# Editing a minibinder against FliS

The target is the flagellar secretion chaperone FliS from Bacillota.

Target sequence: MSKLAIPNPYKSYKENSIKTVGPEELVVLMYKGLEKYIKQGRMFINEKDYGKANEALLKAQDIVSELMLSLDMEIDMSDQLYNLYDFLLVCLREANINKEDTSLKDVLPIVTGLREAWEGALVNIRQIKYGK

Starting binder: MSLEKAKDFLKKLKKVFGKRKGKKDDEELDEEEFEELAKKFVDFAARQLDRISEERYREIIEEKVLQ

Folding the sequences together gives this model.
């Protein structure tokens, strides 16, 4: 029996937007979310709102953990990505424990660089998938 | 694995896929080395795309946007 819930108009728009992008864009959106939560964590630390800082930094750690779950450890590049993600997790955890944003200043450029590398790589992946 | 290795990896990725080429001449990868790194990262990215849980990623992204 199919169940068609009454659509939430806001949810329907979000689902359609996500479904129109392939898995390539889902990864980019994960990095964008990671950037957002790191920025929020820094903002809340500076405002001394440590409860909201904790929430933002835990969500950042969740994103990194999910990216790590996708790694194919049979290829050499994944070792380097694993070490990078592990470094990010250490920095995020320490910033949250100490309620200091100094390590987050170093983390944000790394995440932005990863996102930009993925965006560049997607050009090549799209060309391969389109058969040109 | 050390912090320095992570930073070195990121620097190389920025050179390969970034549009800005800052300085070079020291420790610069030649064209063949750039192409090898790019091919390895594209292969990595394609394999990671095949392994992600799209449903799980959408859940995480949806939670972020709604918040």
């Amino acid at each position: 029996m199919s169940k068609l819930a009454i659509p939430n108009p806001y949810k329907s728009y979000k689902e359609n937007s996500i479904k129109t992008v392939g898995p390539e864009e889902l990864v980019v959106l994960m990095y964008k979310g990671l950037e957002k939560y790191i920025k929020q964590g820094r903002m809340f630390i500076n405002e001394k709102d440590y409860g909201k800082a904790n929430e933002a930094l835990l969500k950042a750690q969740d994103i990194v953990s999910e990216l790590m779950l996708s790694l194919d450890m049979e290829i050499d590049m994944s070792d380097q990505l694993y070490n990078l993600y592990d470094f990010l997790l250490v920095c995020l955890r320490e910033a949250n424990i100490n309620k200091e944003d100094t390590s987050l200043k170093d983390v944000l450029p790394i995440v932005t660089g990863l996102r930009e590398a993925w965006e560049g790589a997607l050009v090549n992946i799209r060309q391969i998938k389109y058969g040109k | 694995m050390s912090l320095e290795k992570a930073k070195d990896f990121l620097k190389k990725l920025k050179k390969v896929f970034g549009k800005r080429k800052g300085k070079k001449d020291d420790e610069e990868l030649d064209e063949e080395e750039f192409e090898e790194l790019a091919k390895k990262f594209v292969d990595f990215a394609a394999r990671q795309l095949d392994r992600i849980s799209e449903e799980r990623y959408r859940e995480i992204i949806e939670e972020k946007v709604l918040q």

Every structure here is predicted, and every change in binding is a computational model's judgment of those structures, not a measurement.

## Design 1

Problem. The starting binder is the first baseline. Its R47 touches target I75, its E54 touches target P23 and L26, and its D43 has no lasting partner. Would D43E + R47N + E54D make it bind any differently?

Solution. No, predicted binding is essentially the same, and the baseline stays. N47 keeps target I75 and hydrogen-bonds to D72, E43 grazes target I75, and D54 keeps only target L26. Small gains and losses may cancel.

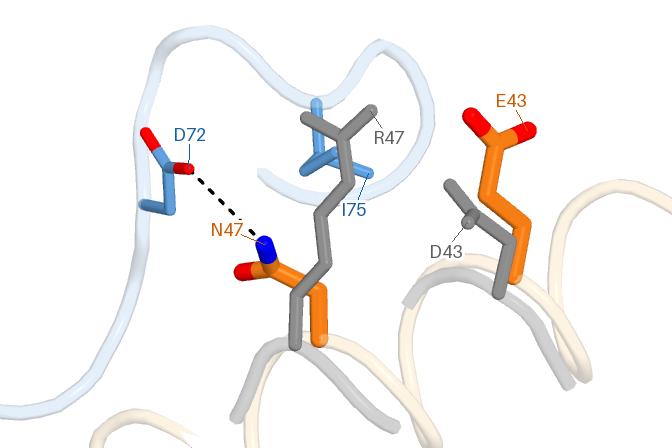
R47N and D43E beside target D72 and I75, with old side chains gray, new ones orange and target residues blue. Each close-up shows one of several predicted models, with close polar atoms joined by dashes; the discussion ignores those that don't recur across predictions.

## Design 2

Problem. Imagine a binder differing from the baseline only by R47E, which reverses a charge beside target I75. How would its affinity compare?

Solution. Predicted affinity is comparable, so the edit is not kept. Glutamate still rests against target I75, suggesting that this contact uses the side chain's carbon stem, whatever its charge.

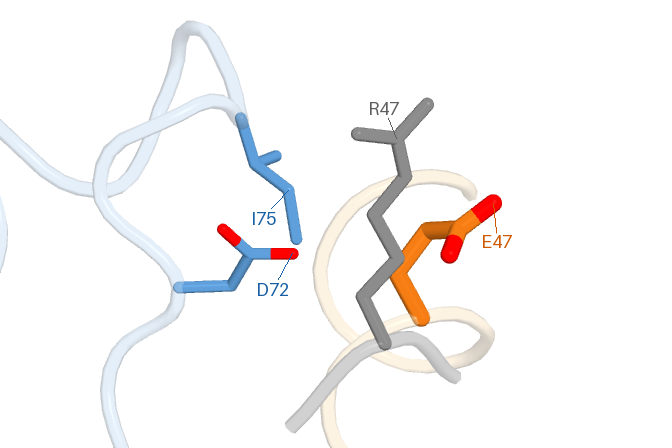
R47E with target D72 and I75.

## Design 3

Problem. Binder K40, in helix 2, only brushes target M77. Up, down or flat: binding after K40F?

Solution. Down, in the prediction, and the edit is dropped. The model cannot place this binder reliably, so no contacts explain the loss. A nearby methionine is apparently not reason enough to add an aromatic ring.

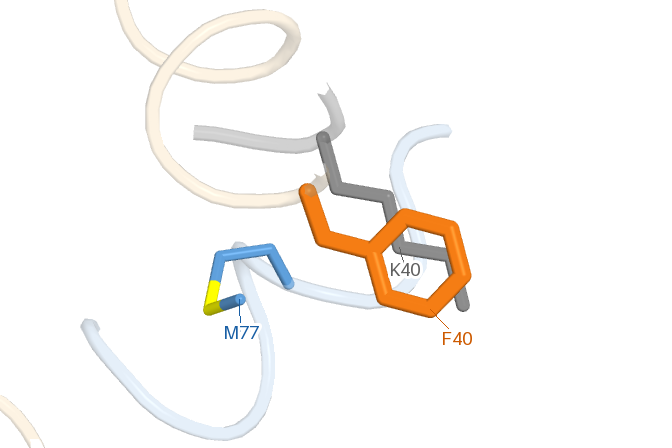
K40F next to target M77.

## Design 4

Problem. Binder K5, early in helix 1, makes no consistent contact with the target. Should we expect K5P to leave binding intact, or change it?

Solution. Expect a large change for the better; this design becomes the baseline. P5 meets target E116, and helix 1 is repositioned. Binder F9 trades target M77 and Q80 for G113, L114 and A117, binder L3 leaves target F87, and binder F17 now lies against target N83, L84 and F87. Proline restricts the backbone and suits a helix's first turn, so it may favor this arrangement through shape more than through its own contact.

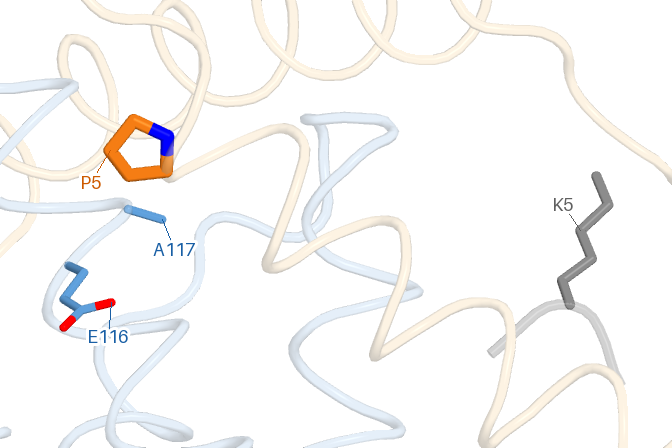
K5P near target E116 and A117, with the unedited binder overlaid on this design's pose.

## Design 5

Problem. In binder helix 2, F41 contacts target M77, L114, A117, W118 and A121, while F44 contacts target L71, I75, M77, S78, L81 and W118. Binder R51 lies against target D72. Is F41S + F44L + R51E deleterious to binding?

Solution. Yes, it is predicted to be severely deleterious and is discarded. No dependable bound structure emerges. Removing both rings probably underfills a hydrophobic surface, and E51 may repel target D72, but these effects cannot be separated here.

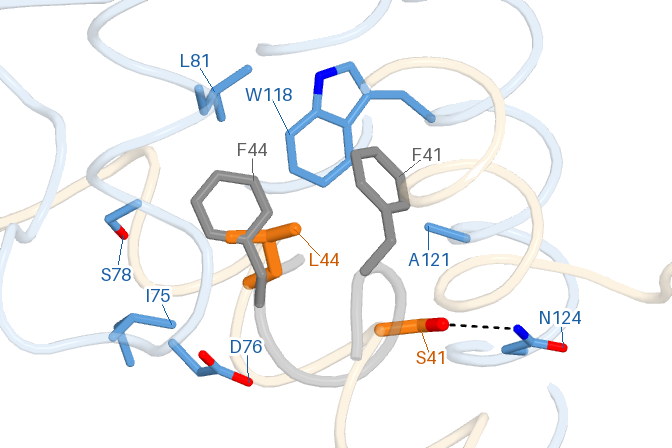
F41S and F44L among target residues including I75, L81, W118 and A121.

## Design 6

Problem. Binder S2, in the opening loop, lightly touches target G120 and N124. Would S2A leave the binder binding any differently from the baseline?

Solution. Yes, more weakly in the model, so serine stays. A2 has no persistent partner, and contacts lost elsewhere include binder L10 with target M77 and binder F41 with target L114. The serine hydroxyl may help settle the start of the chain and, indirectly, the helices.

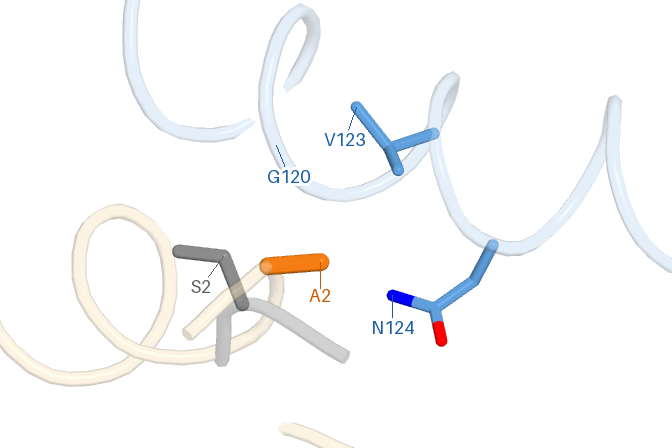
S2A near target G120, V123 and N124.

## Design 7

Problem. Imagine changing the baseline only by F41L, replacing the ring that sits among target M77, L114, A117, W118 and A121. How would affinity compare?

Solution. Computed affinity is far lower, and F41 is retained. The binder's placement becomes uncertain. Since leucine is also hydrophobic, the site seems to need phenylalanine's size and flat face. Losing this ring could alone have accounted for design 5.

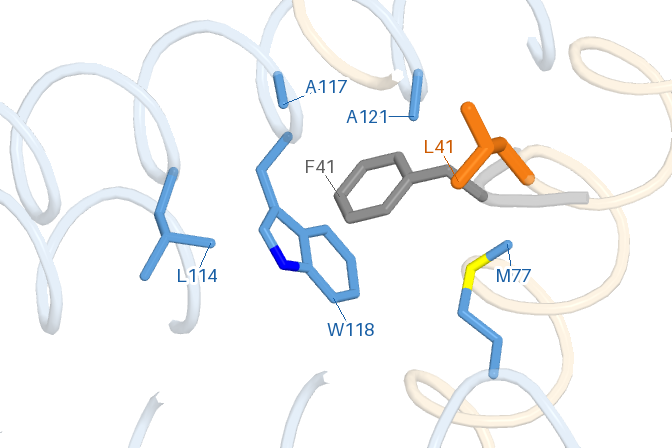
F41L with target M77, L114, A117, W118 and A121.

## Design 8

Problem. Binder F17 touches target N83, L84 and F87, binder F41 occupies the patch around target W118, and binder E54 meets target P23 and L26. Up, down or flat: binding after F17Y + F41V + E54Y?

Solution. Far down, by prediction, and none of the edits is kept. There is no trustworthy complex to inspect. Given design 7, the still smaller valine at 41 is the likeliest cause, though either tyrosine could contribute.

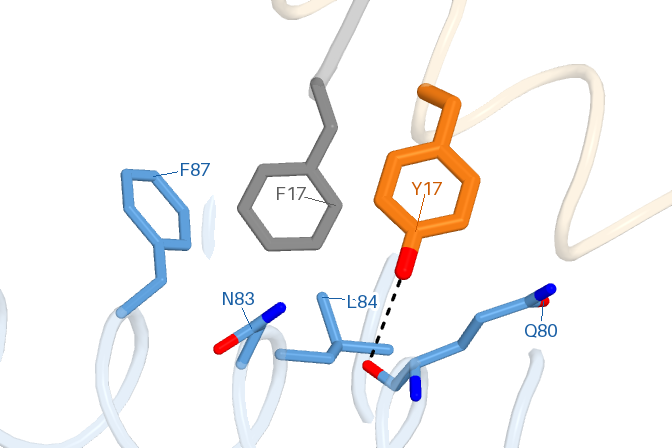
F17Y beside target Q80, N83, L84 and F87.

## Design 9

Problem. Binder K12 skims target P109, binder R47 touches target I75, and L66 in the binder's tail has no regular partner. Should we expect K12N + R47S + L66A to preserve binding, or change it?

Solution. Expect a large change for the worse; the baseline stands. S47 still reaches target I75, while N12 and A66 hold nothing steadily. Helix 1, however, slips back toward its starting arrangement: P5 loses target E116, and F9 returns from target G113 and L114 to M77 and Q80. That reversal probably explains the loss, but which edit triggers it is unclear.

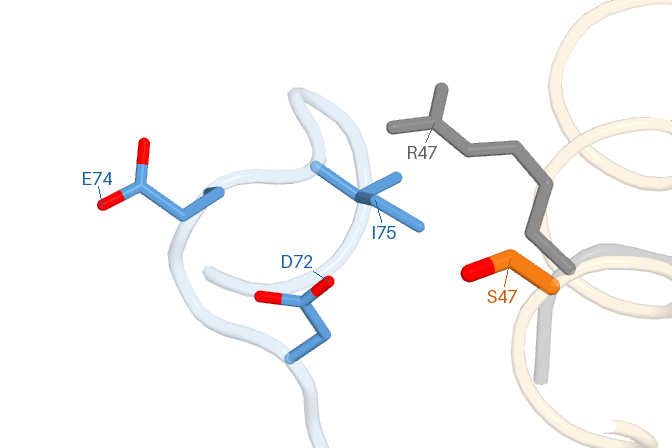
R47S with target D72, E74 and I75.

## Design 10

Problem. Binder A45, in helix 2, sets its methyl group against target W118. Is A45Q deleterious to binding?

Solution. Yes, the model finds it deleterious, so alanine stays. Q45 still touches target W118, but binder P5, F41 and V42 lose target E116, L114 and A121, respectively. The longer, polar side chain may wedge apart closely fitted surfaces.

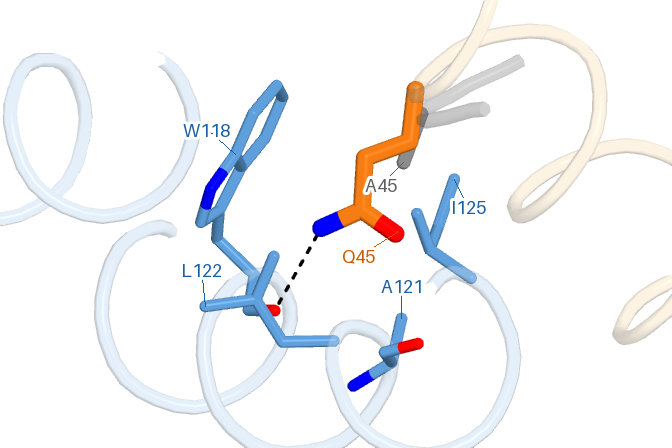
A45Q among target W118, A121, L122 and I125.

## Design 11

Problem. Binder E54, early in helix 3, leans on target P23 and L26. Would E54G make the binder bind any differently?

Solution. No, essentially no differently in the prediction, and the baseline is unchanged. Glycine makes only a glancing contact with target L26, so the glutamate's contacts appear to contribute little.

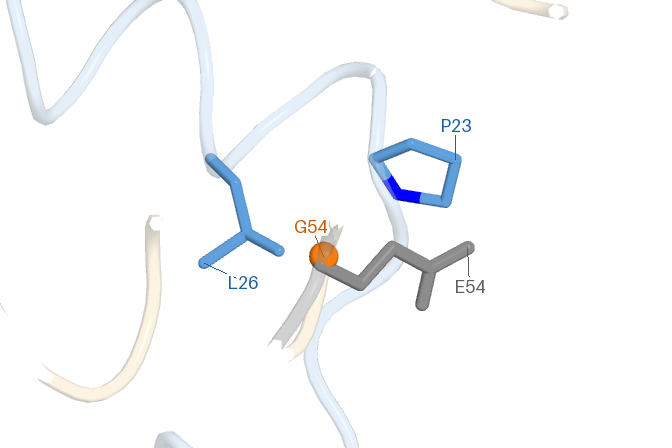
E54G beside target P23 and L26.

## Design 12

Problem. Binder R58, in helix 3, hydrogen-bonds to the backbone of target I18 and V21 and lies along target I18, K19 and L26. Imagine a version differing only by R58K. How would its affinity compare?

Solution. Modelled affinity is much lower, so arginine stays. Lysine keeps the charge and the packing partners but exchanges those hydrogen bonds for bonding to the backbone of target K19. Helix 1 also reverts as in design 9. Arginine's branched tip can bridge backbone carbonyls in a way lysine probably cannot match here, although the contacts do not explain why helix 1 responds.

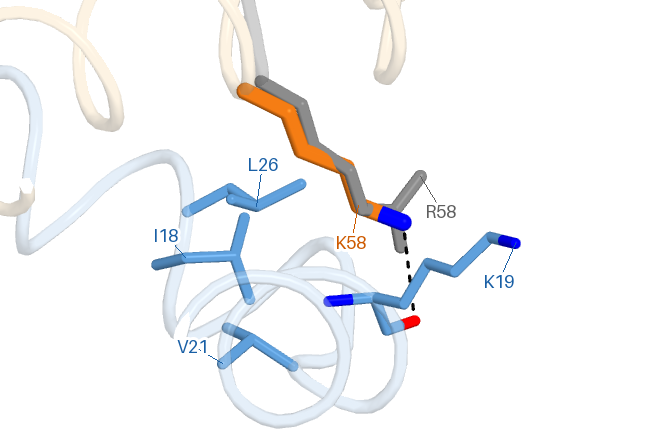
R58K with target I18, K19, V21 and L26.

## Design 13

Problem. Binder F17 contacts target N83, L84 and F87, binder V42 contacts target A121, and the binder's terminal Q67 has no stable partner. Up, down or flat: binding after F17M + V42I + Q67G?

Solution. Flat, as computed, so this design is not adopted. M17 retains target N83 and F87, I42 retains target A121, and G67 remains free. Positions 17 and 42 seem to accept these alternative hydrophobic side chains.

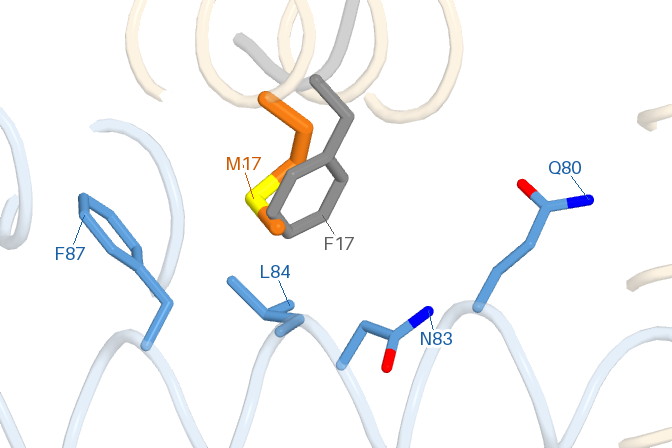
F17M near target Q80, N83, L84 and F87.

## Design 14

Problem. Binder R56, in helix 3, forms a salt bridge with target E66. Should we expect R56I to leave binding intact, or change it?

Solution. Expect it to become much worse; the edit is rejected. The model finds no convincing binding position. Isoleucine is short and uncharged and cannot form the salt bridge, which suggests that this charge pair is an important anchor.

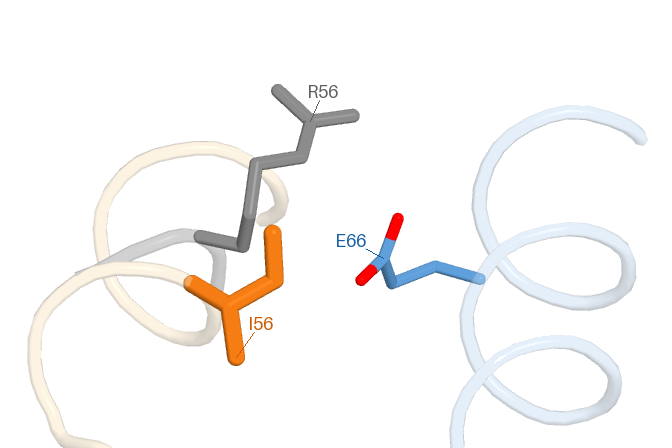
R56I at target E66, with this design overlaid on the baseline's pose.

## Design 15

Problem. Binder R47 and R51 touch target I75 and D72, respectively, while binder K64 just reaches target Y37. Is R47Y + R51Y + K64Y deleterious to binding?

Solution. No, it is predicted to be neutral, and the baseline holds. Y47 keeps target I75, and Y51 adds target S70. Y64 nestles against target Y37, K59 and D62, with a hydrogen bond to D62 and a backbone hydrogen bond to Y37. These added contacts may only repay the cost of removing water from polar groups.

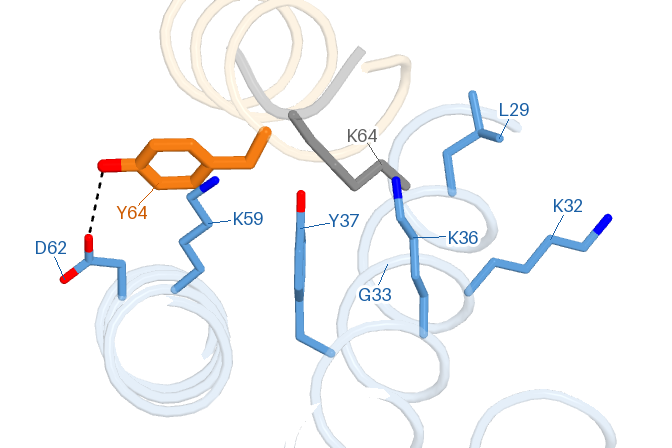
K64Y among target residues including K36, Y37, K59 and D62.

## Design 16

Problem. Binder L13, in helix 1, rests on target L84. Would L13I leave the binder binding any differently?

Solution. No, predicted binding is about the same, and leucine stays. Isoleucine keeps target L84, while binder K12 settles against target P109 and I110. Either branching pattern appears to provide enough hydrophobic surface.

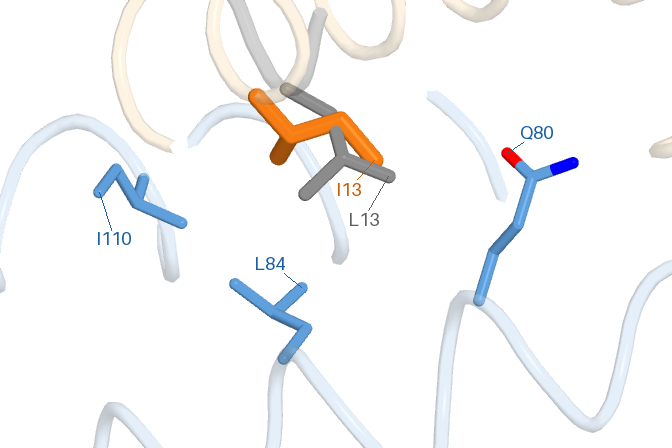
L13I with target Q80, L84 and I110.

## Design 17

Problem. Binder F17 touches target N83, L84 and F87. In helix 3, I61 contacts target I18, L26, L29 and M30, and E62 contacts target I18. Imagine the baseline with F17M + I61V + E62L. How would its affinity compare?

Solution. Predicted affinity is higher, and this design becomes the baseline. L62 touches target K14 as well as I18. M17 keeps only target N83, and binder V61 and E54 both lose target L26. Leucine plausibly suits target I18 and the carbon stem of K14 better than glutamate does, but no edit here is tested alone, so the gain belongs to the combination.

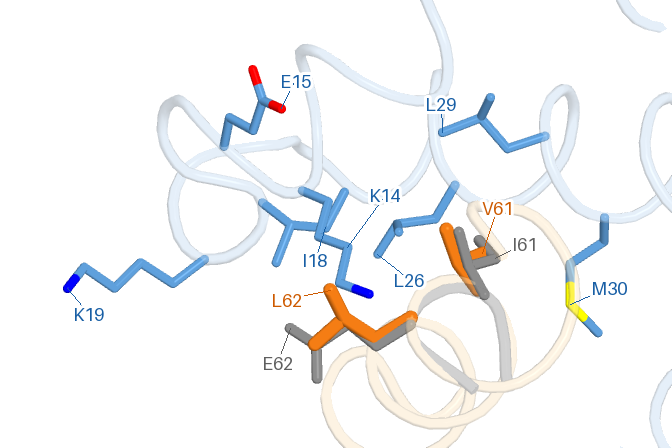
I61V and E62L near target residues including K14, I18, L26, L29 and M30.

## What FliS wants from a binder

The best design overall carries K5P + F17M + I61V + E62L and is predicted to bind far better than the starting binder, with a confidently modelled interface.

Final binder: MSLEPAKDFLKKLKKVMGKRKGKKDDEELDEEEFEELAKKFVDFAARQLDRISEERYREIVLEKVLQ

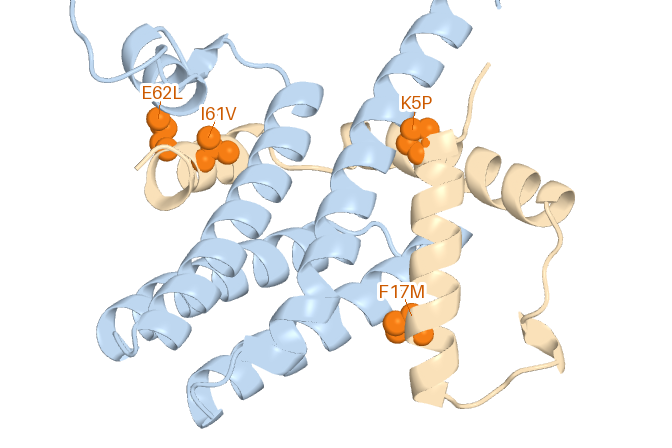
The whole final complex, with the target pale blue, the binder pale orange and side chains that differ from the start as orange spheres.

The predictions favor a hydrophobic core on binder helix 2, facing target M77 and W118. Position 41 calls for phenylalanine, with even leucine falling well short, and position 45 prefers small alanine to glutamine. Binder F44 also makes broad contact here, although it is never edited alone.

On helix 3, they favor arginine at 56 to pair with target E66, and arginine at 58 to bond with the backbone of target I18 and V21. Binder Y57 and I60, both untested, cover target M30. Valine at 61 and leucine at 62, both against target I18, are favored as a set with methionine at 17.

Around helix 1, they favor serine at 2 and proline at 5, with binder F9 seated against target G113, L114 and A117. This arrangement seems fragile, since even a distant edit can undo it.

Binder positions 47 and 54 look permissive, and the added tyrosines at 47, 51 and 64 bring no net predicted gain. The predictions argue against shrinking F41, crowding position 45, placing phenylalanine at 40, combining K12N + R47S + L66A, or replacing R56 or R58, where even the charge-preserving R58K is costly.